Interviewer: The target is a DUF2218 domain-containing protein from a Solirubrobacterales bacterium: MTQITSRAEVTTDKPVAYMRQLCKHFGHKVDASFGDDTGYMQFDFGRCDLHANNGTLTLDVSAADAESHVRMERVIGSHLERFGRRDELSVAWQG

The starting nanobody, numbered sequentially along its chain, is: QVQLVETGGGLVQAGGSLRLSCAASGNTSSIDSMGWYRQAPGKQRELVAAIYSGGLTDYADSVQGRFTISRDNAKNAVYLQMNSLTPEDTAVYFCNARVVNLGLGFSEKDYWGQGTQVTVSS

Designer: Every structure and binding outcome here is a prediction from modelling, not a measurement.

Interviewer: The first mutant is I31Q, in CDR1, where Ile31 only grazes target Lys29. How would you characterise the outcome?

Designer: Binding is predicted to be impaired. The mutant has no reliable pose, and such a faint original contact doesn't explain why. The starting design remains the current lead.

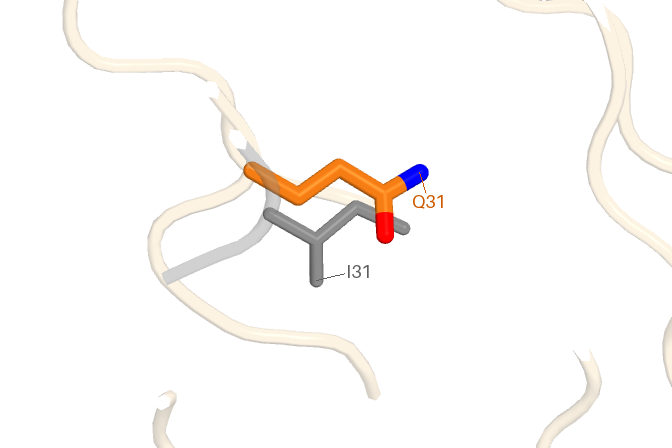
I31Q, with the old side chain gray and the new one orange; target residues, blue in these close-ups, are too distant to appear here. Dashes in these pictures mark polar contacts in a single prediction; some don't hold up in repeat predictions, and the text doesn't count them.

Interviewer: In CDR2, Tyr59 hydrogen-bonds through its backbone to target Arg85 and Arg86. Is Y59D likely to be harmful?

Designer: No, likely neutral, and it isn't kept. The backbone bonds survive, as they need no particular side chain. Binder Asp59 and Asp58 both gain salt bridges to target Arg86, apparently to little benefit.

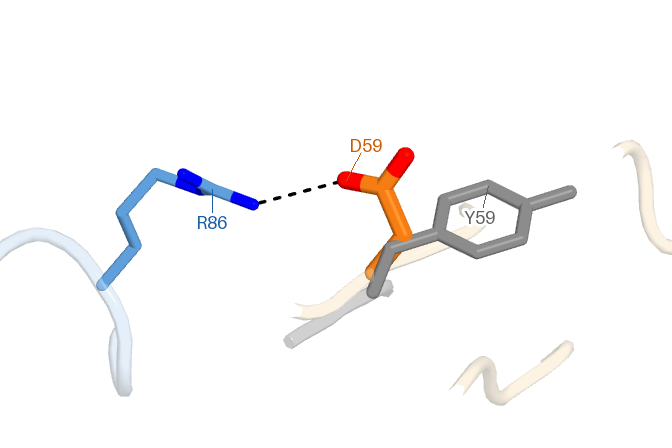
Y59D beside target Arg86.

Interviewer: Leu56 in CDR2 packs against target Gln21 and Phe83, and Phe106 in CDR3 against target Arg71, Arg74 and Val75. If the current lead acquires L56F/F106Y, which way does binding move?

Designer: Upward, most likely, and this becomes the current lead. Phe56 retains target Gln21, while Tyr106 retains target Arg71 and Val75. Each loses a partner, so the contacts don't explain the gain, and neither mutation can take sole credit.

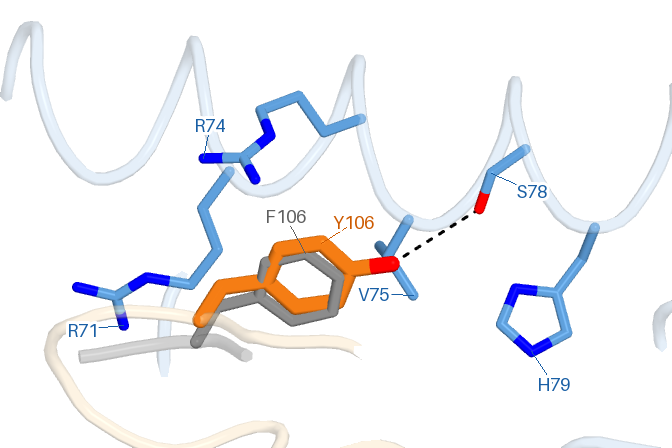
F106Y among target Arg71, Arg74, Val75, Ser78 and His79.

Interviewer: Phe56 rests on target Gln21, while Gly103 in CDR3 has no steady partner. Is F56T/G103Y expected to keep, gain or lose binding?

Designer: It's expected to lose a great deal, and no dependable pose emerges. Threonine offers less packing surface, and tyrosine may crowd the CDR3 loop. Either could be responsible.

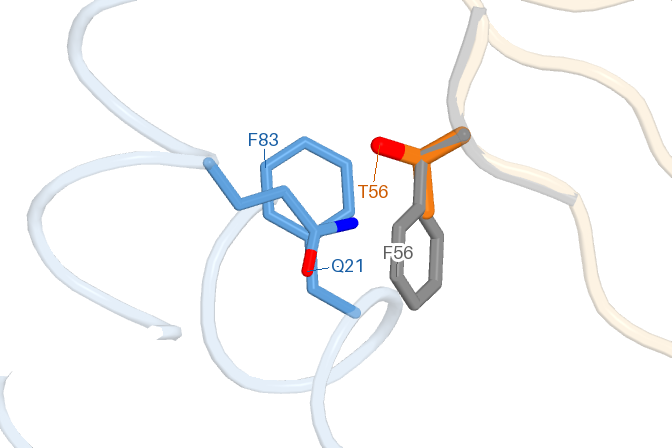
F56T, laid onto the earlier pose, near target Gln21 and Phe83.

Interviewer: Val100 in CDR3 packs against target His79. How's binding affected by V100T?

Designer: Negatively, in the prediction. Thr100 hardly reaches that histidine. Threonine is about valine's size but trades a methyl for a hydroxyl, which suggests this spot prefers a nonpolar surface.

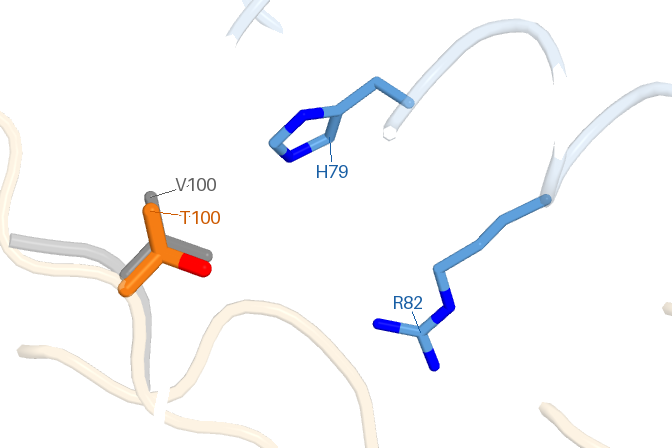
V100T near target His79 and Arg82.

Interviewer: Asp32 in CDR1 hydrogen-bonds to target His25 and His79, packs against the latter and forms a salt bridge with target Lys29. Gly105 in CDR3 brushes target Arg71. Would I regret ordering D32W/G105L?

Designer: Probably; predicted binding gets much worse, and the pose is uncertain. Tryptophan puts a large ring where a small carboxylate serves three partners. That is a plausible cause, though Leu105 could also contribute.

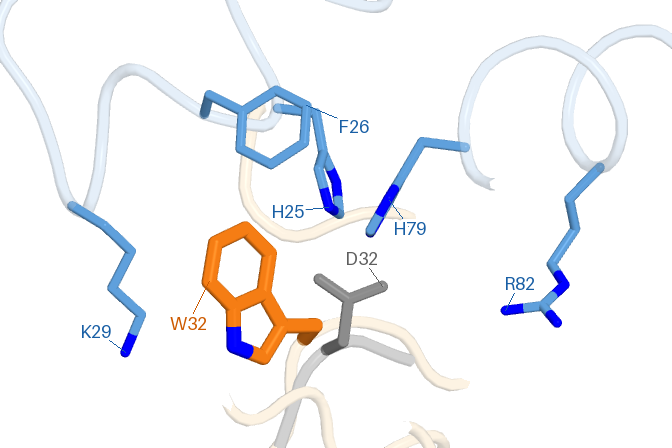
D32W among target His25, Phe26, Lys29, His79 and Arg82.

Interviewer: Gly105 skims target Arg71, and Tyr106 lies against target Arg71 and Val75. What's the outcome of G105W/Y106E?

Designer: Weaker predicted binding. Trp105 still only skims the arginine, and Glu106 keeps both packing partners without forming a salt bridge. Losing the aromatic ring at 106 may matter, but I can't separate that from adding bulk at 105.

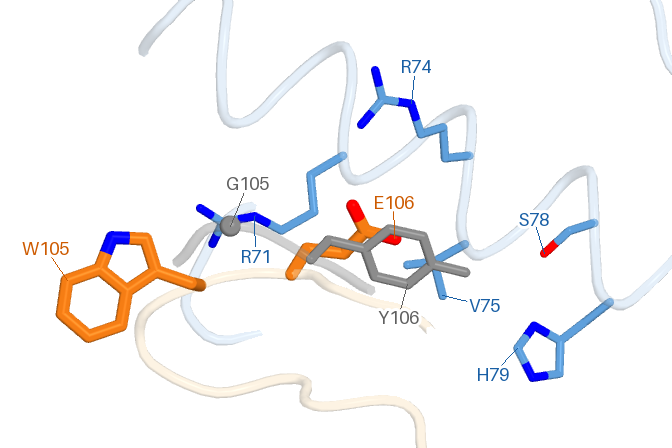
G105W/Y106E near target Arg71, Arg74, Val75, Ser78 and His79.

Interviewer: Leu104 in CDR3 makes only glancing contact with target Arg71. Is L104P likely to hurt?

Designer: No, it's likely beneficial, and it joins the current lead. Pro104 packs against that arginine, while binder Leu102 gains a backbone hydrogen bond to it and packing with target Phe45. Proline restricts the backbone, so it may hold the loop in a shape that fits.

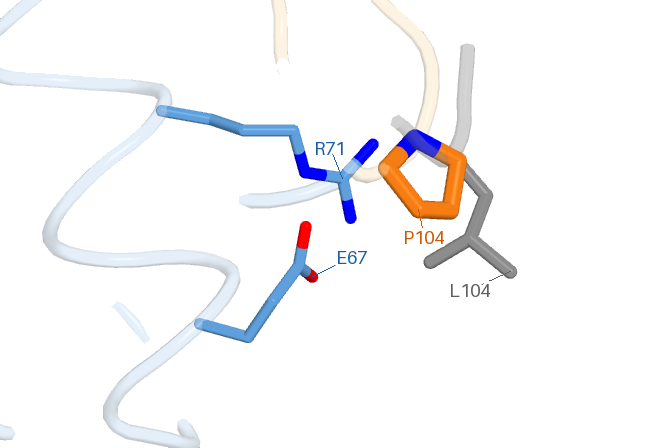
L104P beside target Glu67 and Arg71.

Interviewer: Tyr106 now sits on target Arg74 and Val75. Suppose we add Y106T: which direction does binding go?

Designer: Sharply downward, most likely. Thr106 hydrogen-bonds to target Arg71 but gives up the packing, and binder Pro104 loses its hold on that arginine. A small polar group seems a poor substitute for a ring lying along this helix.

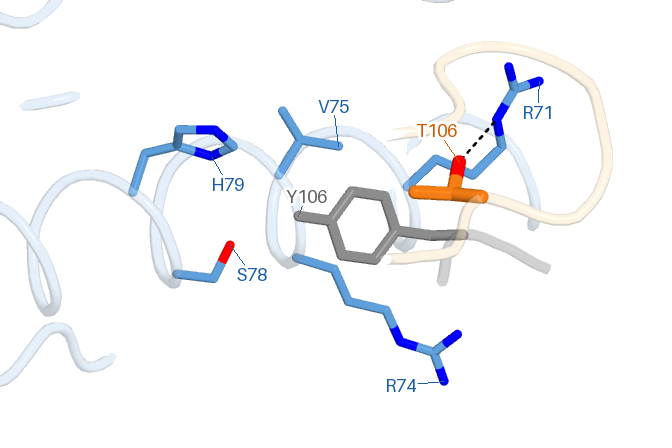
Y106T near target Arg71, Arg74, Val75, Ser78 and His79.

Interviewer: Pro104 packs against target Arg71. Should P104S keep, gain or lose binding?

Designer: It's likely to lose binding. Ser104 scarcely meets the arginine. Backbone bonds from binder Leu102 to target Arg71 and from binder Gly105 to target Glu67 disappear, although other hydrogen bonds form. With both leucine and serine faring worse than proline, loop rigidity is a reasonable explanation.

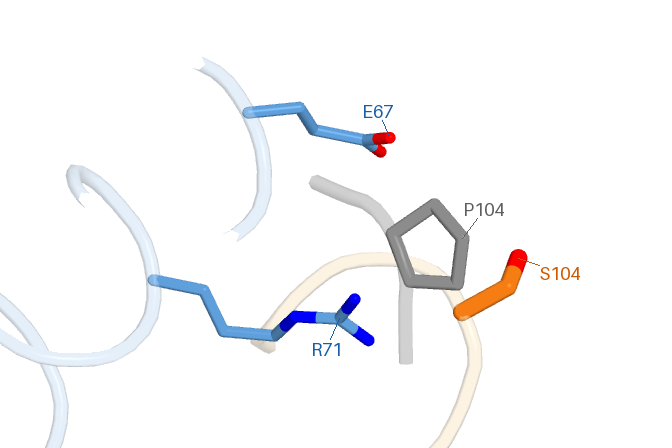
P104S beside target Glu67 and Arg71.

Interviewer: Gly103 now lightly touches target Arg71. What does G103D do to binding?

Designer: It's predicted to weaken it severely. Asp103 ends up near target Asp44, where the like charges probably repel. The loop may also need glycine's backbone freedom here.

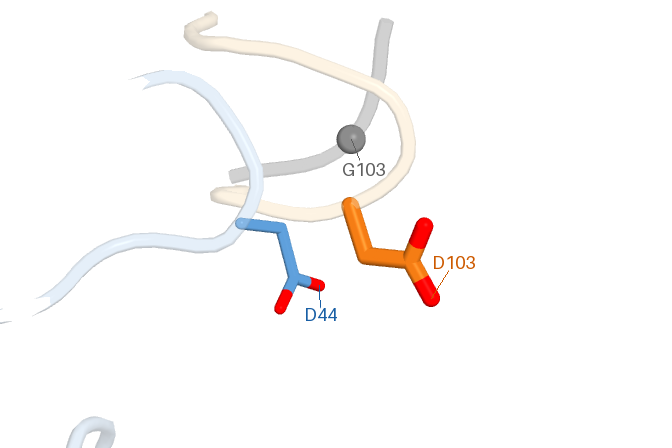
G103D near target Asp44, with the old binder laid onto the new pose.

Interviewer: Phe56 currently packs against target Gln21 and Lys24. Is F56K an order I'd regret?

Designer: Probably, as modelled binding falls a long way. Lys56 keeps target Gln21 but loses Lys24, and binder Glu108 loses a salt bridge to target Arg82. A flat, neutral ring presumably suits this patch better than another positive charge.

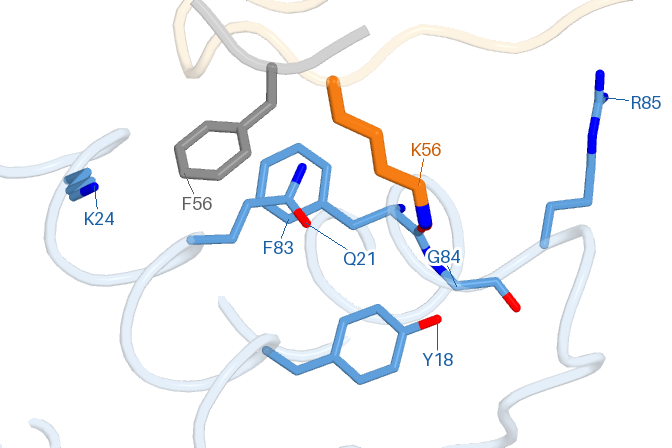
F56K among target Tyr18, Gln21, Lys24, Phe83, Gly84 and Arg85.

Interviewer: Leu102 in CDR3 nestles against target Phe43, Phe45 and Val75, with its backbone bonded to target Arg71. How would you describe the outcome of L102Y?

Designer: Greatly impaired binding is predicted. Tyr102 loses target Phe43 and picks up Phe26 and Lys29, keeping the other contacts. It has plenty of neighbours, but its longer, hydroxyl-tipped ring may fit this hydrophobic pocket poorly.

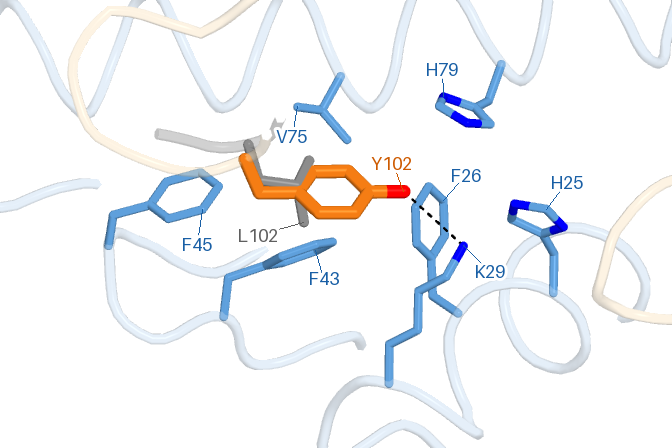
L102Y among target His25, Phe26, Lys29, Phe43, Phe45, Val75 and His79.

Interviewer: Asp58 in CDR2 forms a salt bridge with target Arg85 and packs against target Arg86. Is D58T likely to do harm?

Designer: Yes, likely a lot. Thr58 has no lasting target contact, and binder Tyr59 loses its backbone bond to target Arg85. The negative charge seems to anchor this edge to the arginine pair.

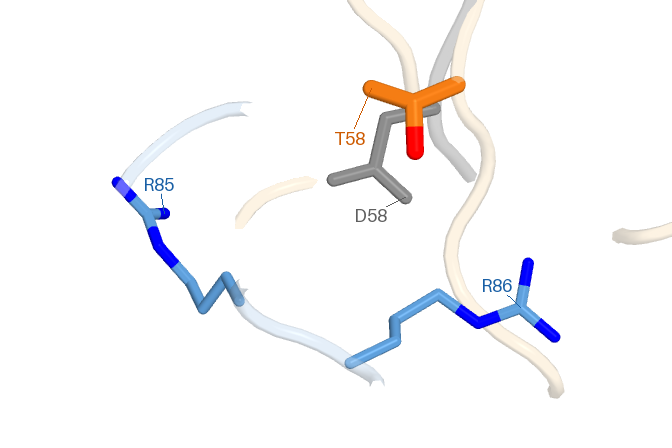
D58T beside target Arg85 and Arg86.

Interviewer: Arg98 in CDR3 packs against target Arg82, with their positive charges close together. If the current lead takes on R98F, where does binding move?

Designer: Upward, most likely, so it is carried forward. Phe98 keeps the packing without the repulsion, which is the probable benefit. Contacts also rearrange around target Arg85: binder Tyr37 and Tyr52 gain hydrogen bonds to it, while Asp58 and Tyr59 let go.

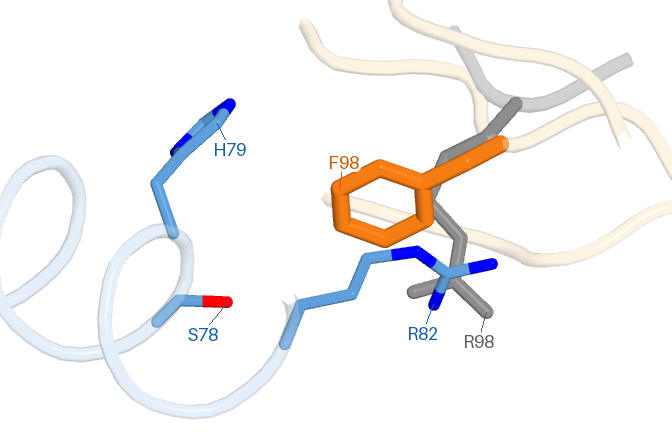
R98F near target Ser78, His79 and Arg82.

Interviewer: Asp32 still engages target His25, Lys29 and His79, and Gly103 now bonds through its backbone to target Arg71. Would D32E/G103V keep, gain or lose binding?

Designer: It's expected to lose heavily, with no trustworthy pose. Glutamate preserves the charge but may overreach, and branched valine may distort the loop. The two effects can't be separated.

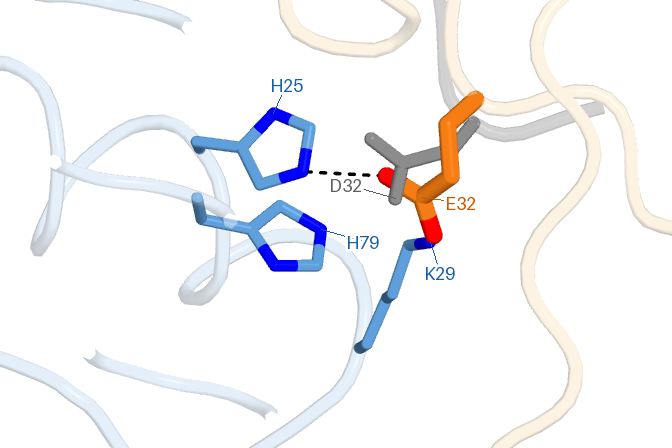
D32E among target His25, Lys29 and His79.

Interviewer: In CDR2, Tyr52 packs against target Phe83 and hydrogen-bonds to target Arg85, while Phe56 covers target Arg20, Gln21 and Lys24. How is binding affected by Y52V/F56N?

Designer: Very negatively, by prediction, and the model can't place the binder with confidence. Removing both rings probably strips away much of CDR2's packing, though each one's share is unknown.

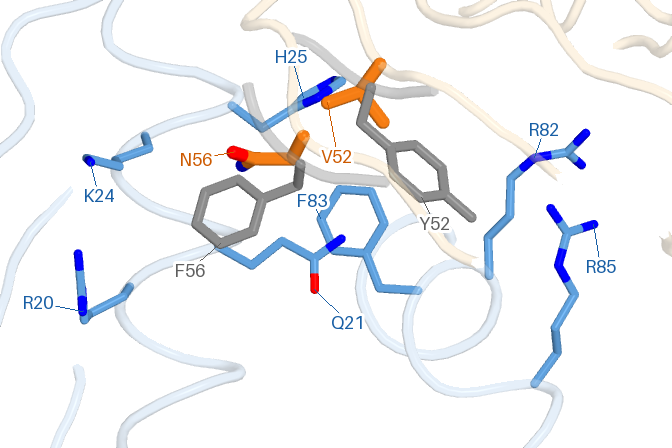
Y52V/F56N, laid onto the earlier pose, near target Arg20, Gln21, Lys24, His25, Arg82, Phe83 and Arg85.

Interviewer: Which design comes out best overall?

Designer: The one carrying L56F/R98F/L104P/F106Y, which has a confidently modelled interface and is predicted to bind far better than the start: QVQLVETGGGLVQAGGSLRLSCAASGNTSSIDSMGWYRQAPGKQRELVAAIYSGGFTDYADSVQGRFTISRDNAKNAVYLQMNSLTPEDTAVYFCNAFVVNLGPGYSEKDYWGQGTQVTVSS

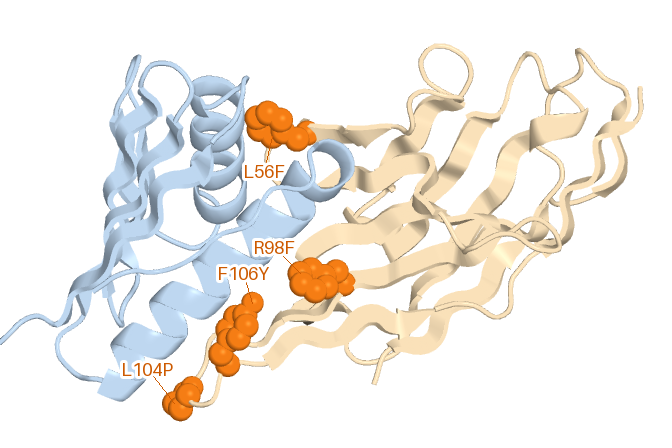
The final complex, with the target pale blue, the binder pale orange and side chains that differ from the start as orange spheres.

Interviewer: So what does this target want from a binder?

Designer: The predictions favor rings and well-placed acids against its positively charged helices. On the binder, that means phenylalanine at 56 over target Arg20, Gln21 and Lys24, phenylalanine at 98 against target Arg82, and an aromatic at 106 along target Arg74 and Val75. Binder Asp58 is favored beside the target's Arg85 and Arg86, although an extra acid at 59 adds little. Binder Asp32 and Tyr52 look worth keeping, though each changes only alongside another mutation.

Within CDR3, they favor nonpolar Val100 on target His79, Leu102 against target Phe43, Phe45 and Val75, and glycine at 103 followed by proline at 104. They disfavor positive charge at 56 or 98, aspartate at 103, tyrosine at 102, glutamine at 31, and threonine at 58, 100 or 106.